Q: How can a minibinder grip a protein surface that mixes greasy side chains with charged ones?

A: It needs to cover nonpolar groups without burying charges that lack partners. Here that surface belongs to a CZB domain-containing protein from Diaphorobacter aerolatus. Every structure and binding outcome discussed is a computational prediction, not an observation.

Q: The target sequence is: MQPSAAPVTGAVQSIAPAAAPIAGAIKESDQTAGGLDFTTAIQAHRNWKSRLSRYLADESDEKLDYRTICRDDQCLLGKWINGRGAAEFGHLPSFGELKVSHGQFHLAAGRIVQMHDEKHTQEANDQLRHGDYSRYSIKVMGLLSSLYVEVVDLQPKAA

The starting binder, our first parent sequence, is: EEEEEEEEEEEEEEEESDASRARFRRIIREILEEQLAFILRLISGLSDRAKKFLKNVAQDLLEDFVEMAEEFEDEEFKEAAKVFESAFGDLVSQ

All changes are in the binder. Compared with the parent sequence, do p.Arg21Phe, p.Phe53Leu and p.Leu61Arg together improve binding?

A: No, predicted binding declines sharply, and no reliable pose emerges. In the parent, Phe53 on the binder's second helix touches target Gln31, Phe38, Ile42 and Tyr148, while Leu61 meets target Met141. Shrinking one and charging the other could spoil this packing. Binder Arg21 has no steady contact to lose.

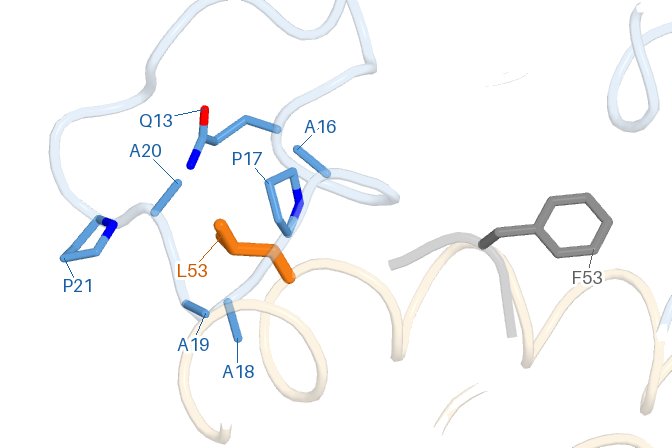
The p.Phe53Leu variant overlaid on the parent pose near target Gln13 and Ala16 to Pro21, with old side chain gray, new orange and target blue. Here and below, any dashes link polar atoms that lie close in one sampled model; a bond that most other predictions lack is treated as absent in the text.

Q: Do p.Phe24Ser and p.Leu42Met make the binder less effective?

A: No, it is predicted to be more effective, and this variant becomes the parent sequence. In the binder's first helix, Phe24 lies against target His130 and Gly131, whereas Ser24 hydrogen-bonds to the His130 backbone, which may suit this polar loop. Met42 only grazes target Val149, which leucine packs against. Binder Arg49 also trades target Asp30 for Tyr148, so credit is hard to assign.

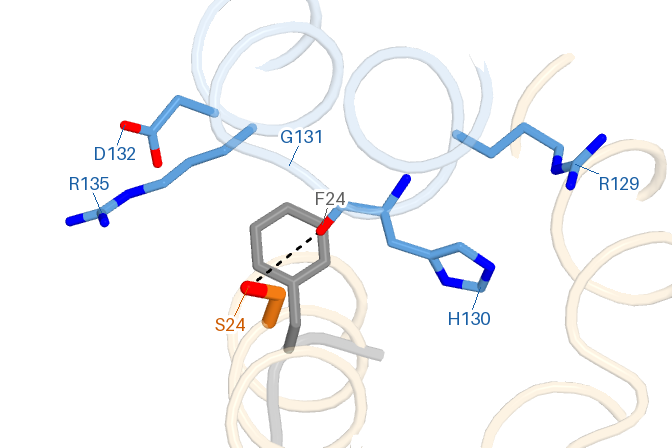
The p.Phe24Ser change beside target His130, Gly131 and Arg135.

Q: True or false: p.Arg21Lys, p.Gln35Glu and p.Arg49Leu boost affinity.

A: False; predicted affinity stays level, and the parent stands. Lys21 preserves the salt bridge that arginine makes to target Asp126 in this parent, and Glu35 still rests on target Gly142. Leu49 gives up the hydrogen bond to target Tyr148 and settles against Asp30, suggesting that bond is dispensable.

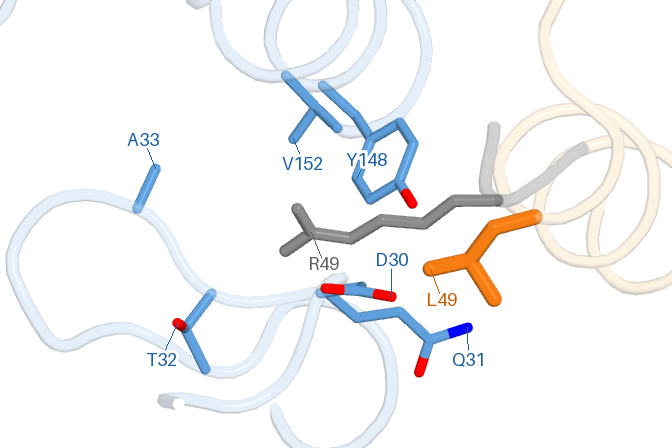
The p.Arg49Leu change among target Asp30, Thr32, Tyr148 and Val152.

Q: Does the variant with p.Gln35Asp and p.Leu54His outperform the parent?

A: No, it underperforms badly in the predictions, with no dependable pose. In the parent, Gln35 covers target Gly142 and Leu54 covers target Ser145 and Val149. A short charged aspartate or a polar histidine could be costly to bury against this helix.

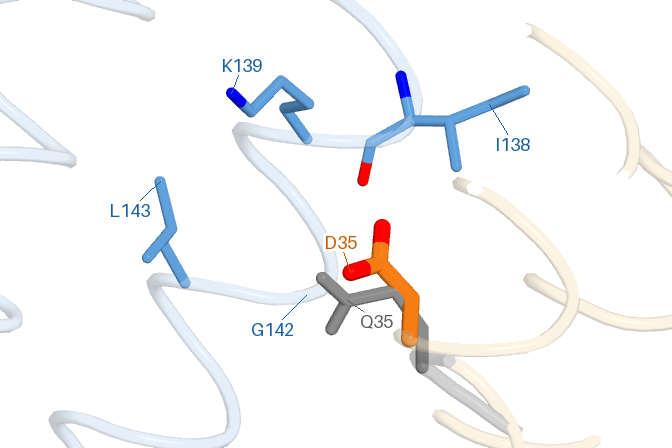
The p.Gln35Asp variant overlaid on the parent pose near target Ile138, Lys139 and Gly142.

Q: Is binding improved by p.Ser47Asn, p.Asp60Gln and p.Glu63Gln?

A: No, computed binding is on a par. Asn47, in a binder loop, loses serine's hydrogen bonds to target Asp153. Both altered acids lose salt bridges to target Arg46, although Gln60 hydrogen-bonds to it instead. These polar links may add little, since water competes for such groups.

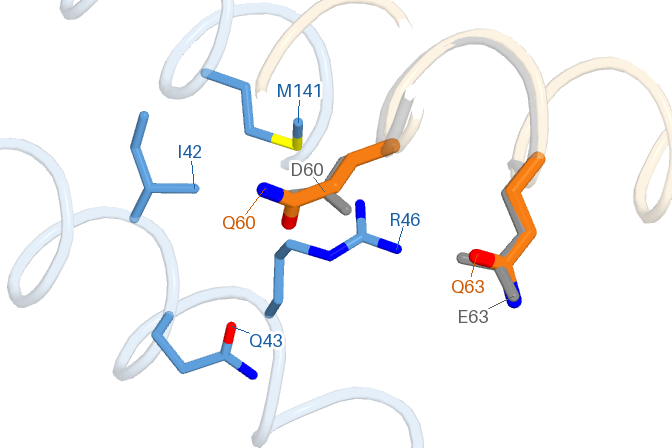
The p.Asp60Gln and p.Glu63Gln changes near target Gln43 and Arg46.

Q: Do p.Arg21Asn and p.Leu61Trp weaken the binder?

A: Yes, it is predicted to be less effective. Asn21 keeps touching target His130 but loses the Asp126 salt bridge. Trp61 reaches beyond target Met141 to Gly142, while binder Leu54 loses target Ser145. The bulky ring may disturb nearby packing, though neither change is tested alone.

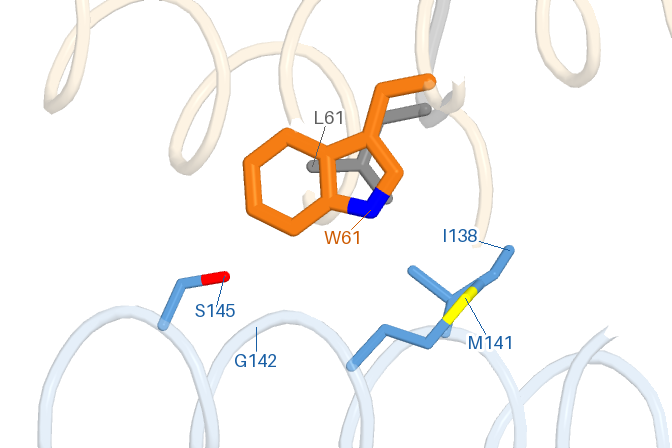
The p.Leu61Trp change beside target Met141, Gly142 and Ser145.

Q: True or false: p.Glu63Gln with p.Glu71Gln raises affinity.

A: False; modelled affinity holds steady. These second-helix acids lose their salt bridges to target Arg46 and Lys49, respectively, while Gln71 hydrogen-bonds through its backbone to target Arg129. Neither charge appears essential.

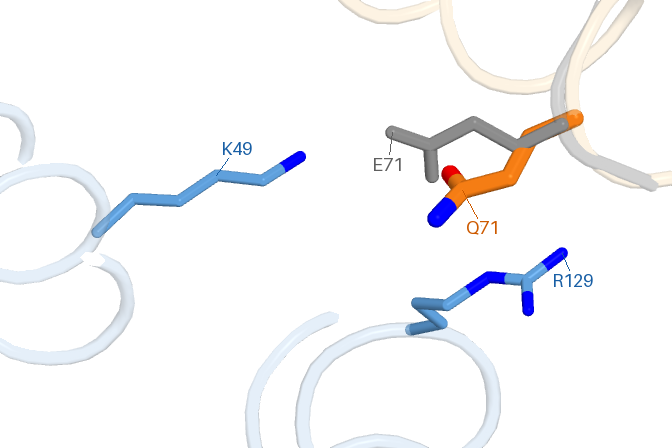
The p.Glu71Gln change beside target Lys49 and Arg129.

Q: Does a variant carrying p.Leu32Ala and p.Phe72Ser beat the parent?

A: No, they are predicted to perform alike. Ala32 nearly loses contact with target Ile138, and Ser72 only brushes target His130, where phenylalanine covers both it and Arg129. New contacts from binder Val57 and Asp60 to target Met141 may compensate.

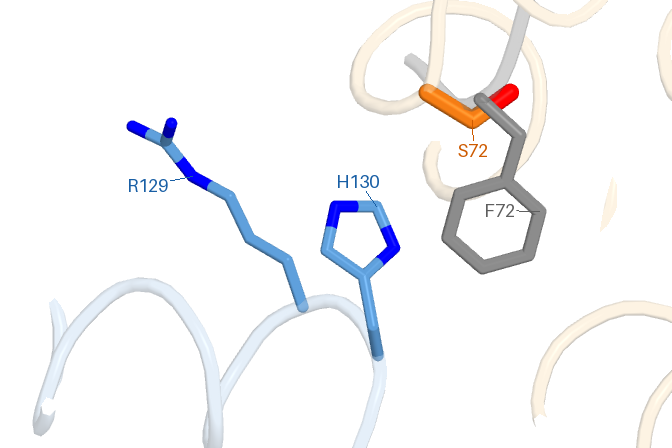
The p.Phe72Ser change beside target Arg129 and His130.

Q: Against the parent, do p.Leu32Gln, p.Phe53Tyr and p.Phe72Ala improve binding?

A: No, predicted binding drops steeply, and the pose is uncertain. Binder positions 32 and 72 have just tolerated smaller residues, so suspicion falls on Tyr53, whose hydroxyl may not fit among target Phe38, Ile42 and Tyr148. Placing polar Gln32 against target Ile138 could also contribute.

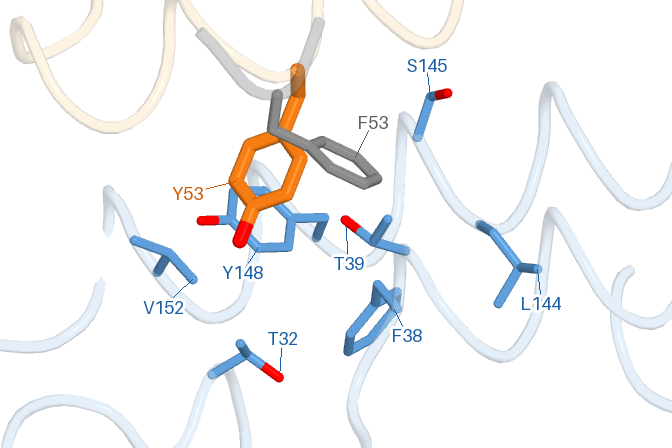
The p.Phe53Tyr variant overlaid on the parent pose near target Phe38, Ser145 and Tyr148.

Q: Is the binder less effective with p.Ile27Tyr, p.Ile31His and p.Leu46Asn?

A: No, it is expected to be equally effective. In the first helix, Tyr27 loses contact with target Arg135, but His31 hydrogen-bonds to that residue's backbone and keeps isoleucine's packing on target Ile138 and Lys139. In the binder loop, Asn46 retains target Val149 but not Asp153. Gains and losses may cancel.

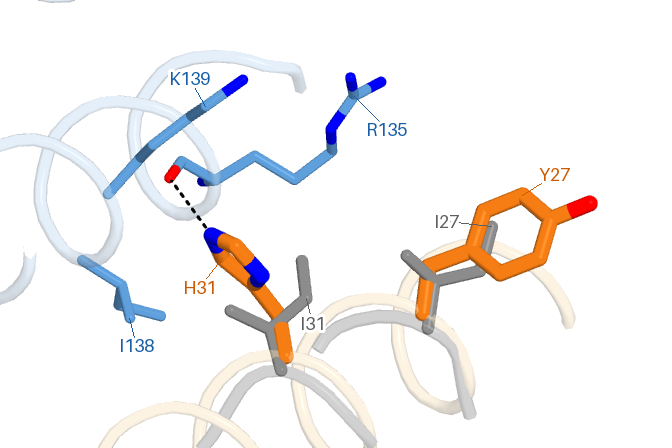
The p.Ile31His and p.Ile27Tyr changes near target Arg135, Ile138 and Lys139, with the old binder overlaid on the new pose.

Q: True or false: p.Gln35Glu, p.Arg49Ala and p.Glu71Arg increase affinity.

A: False; predicted affinity goes down. Glu35, tolerated earlier, still meets target Gly142. Ala49 gives up target Thr32, Tyr148 and Val152. Arg71 loses the bridge to target Lys49 and brings positive charge near target Arg129. Lost packing and repulsion are both plausible causes.

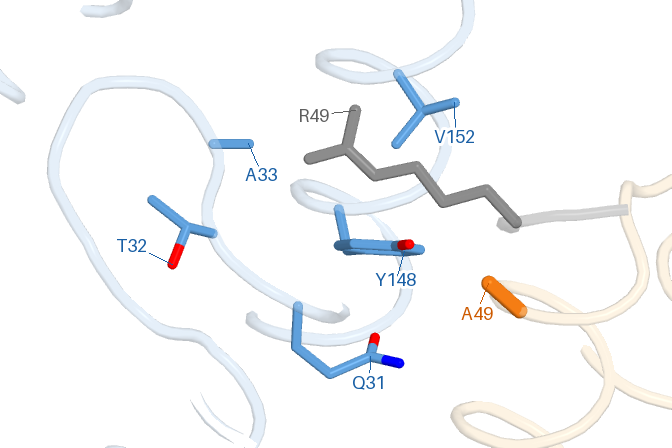
The p.Arg49Ala change near target Gln31, Thr32, Tyr148 and Val152.

Q: Does the combination of p.Leu46Val, p.Phe53Trp and p.Glu71Lys outperform the parent?

A: No, it falls far short in the predictions and has no trustworthy pose. Tryptophan may be too large for the space phenylalanine fills by target Phe38 and Tyr148. However, Val46 also shortens a side chain that meets target Val149, and Lys71 reverses a charge facing target Lys49.

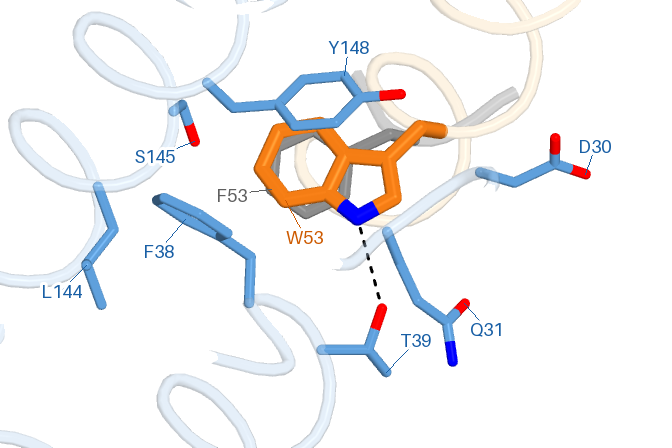
The p.Phe53Trp change among target Phe38, Ser145 and Tyr148.

Q: Does binding improve with p.Arg49Gln, p.Leu54Tyr and p.Leu61Ile?

A: No, computed binding declines greatly. Gln49 keeps a hydrogen bond to target Tyr148, Tyr54 retains leucine's partners and adds a bond to the target Ser145 backbone, and Ile61 still meets target Met141. These contacts do not explain the loss; altered shape at 54 or 61 might.

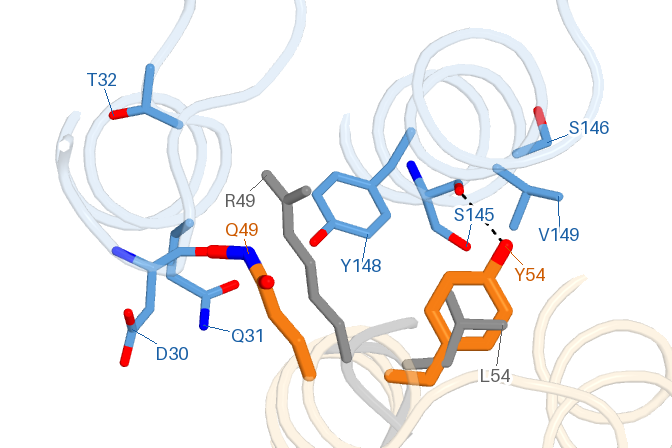
The p.Arg49Gln and p.Leu54Tyr changes near target Asp30, Ser145, Tyr148 and Val149.

Q: Do p.Glu5Ala, p.Asp60Tyr and p.Glu79Ala make the binder less effective?

A: No, it is modelled as equally effective. Binder positions 5 and 79 have no steady target contact before or after. Tyr60 loses the salt bridge to target Arg46 but still lies against it and reaches target Ile42, perhaps exchanging charge attraction for packing.

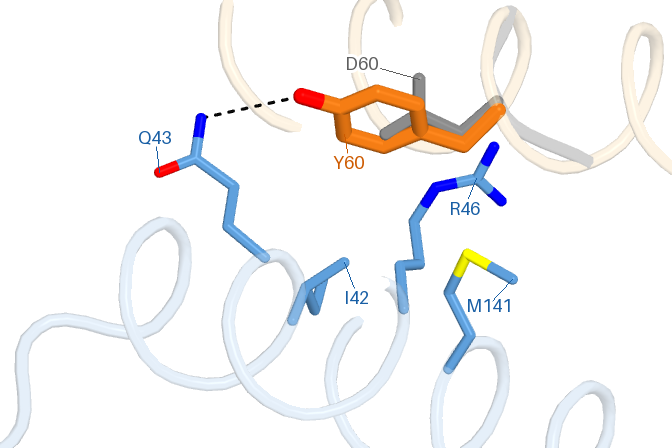
The p.Asp60Tyr change beside target Ile42, Gln43 and Arg46.

Q: True or false: p.Arg21Ile, p.Phe38Lys and p.Glu63Met boost affinity.

A: True, predicted affinity goes up, and this variant becomes the parent sequence. Ile21 stays on target His130 without the Asp126 salt bridge, Lys38 withdraws almost entirely from target Ser146, and Met63 leaves target Arg46. Those losses do not explain the gain, but binder Ile28 now packs against target His130 and Met42 against target Val149, which may help.

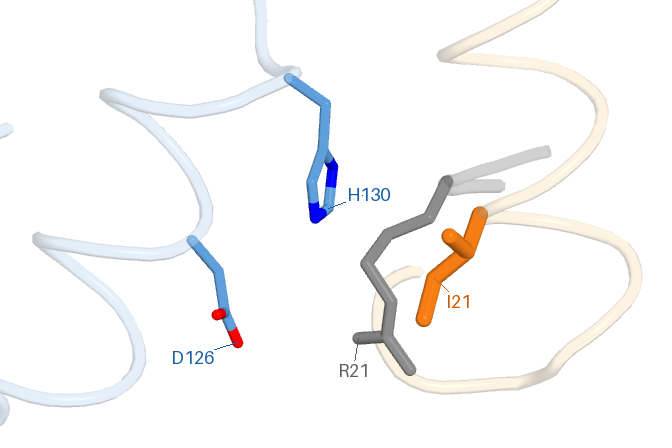
The p.Arg21Ile change beside target Asp126 and His130.

Q: Which design is best overall?

A: This one, which carries p.Arg21Ile, p.Phe24Ser, p.Phe38Lys, p.Leu42Met and p.Glu63Met. It has a confidently modelled interface and is predicted to bind far better than the start.

Its sequence is: EEEEEEEEEEEEEEEESDASIARSRRIIREILEEQLAKILRMISGLSDRAKKFLKNVAQDLLMDFVEMAEEFEDEEFKEAAKVFESAFGDLVSQ

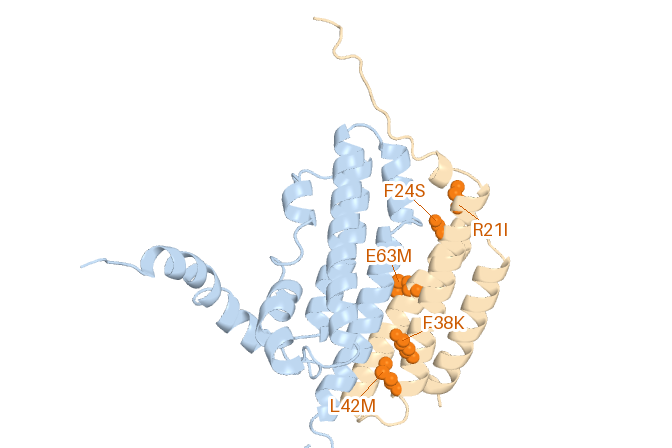
The final complex, with target pale blue, binder pale orange and side chains differing from the start as orange spheres.

Q: What does this target want from a binder?

A: The predictions favor a closely fitted nonpolar center: binder Phe53 against target Phe38, Ile42 and Tyr148, Leu54 against target Ser145 and Val149, and Leu61 against target Ile138 and Met141. Every variant altering one of these three fares worse, although always alongside other changes.

Around that center, the favored design places binder Ile21 and Ile28 on target His130, Met42 on target Val149, and a small polar Ser24 that now hydrogen-bonds to target Arg135. Binder Asp60 and Asp64 pair with target Arg46, but position 60 also accepts neutral residues, and 63 needs no charge.

The predictions argue against reshaping the central side chains or making them polar and, more tentatively, against aspartate at binder position 35 or a positive charge at 71, beside target Lys49 and Arg129.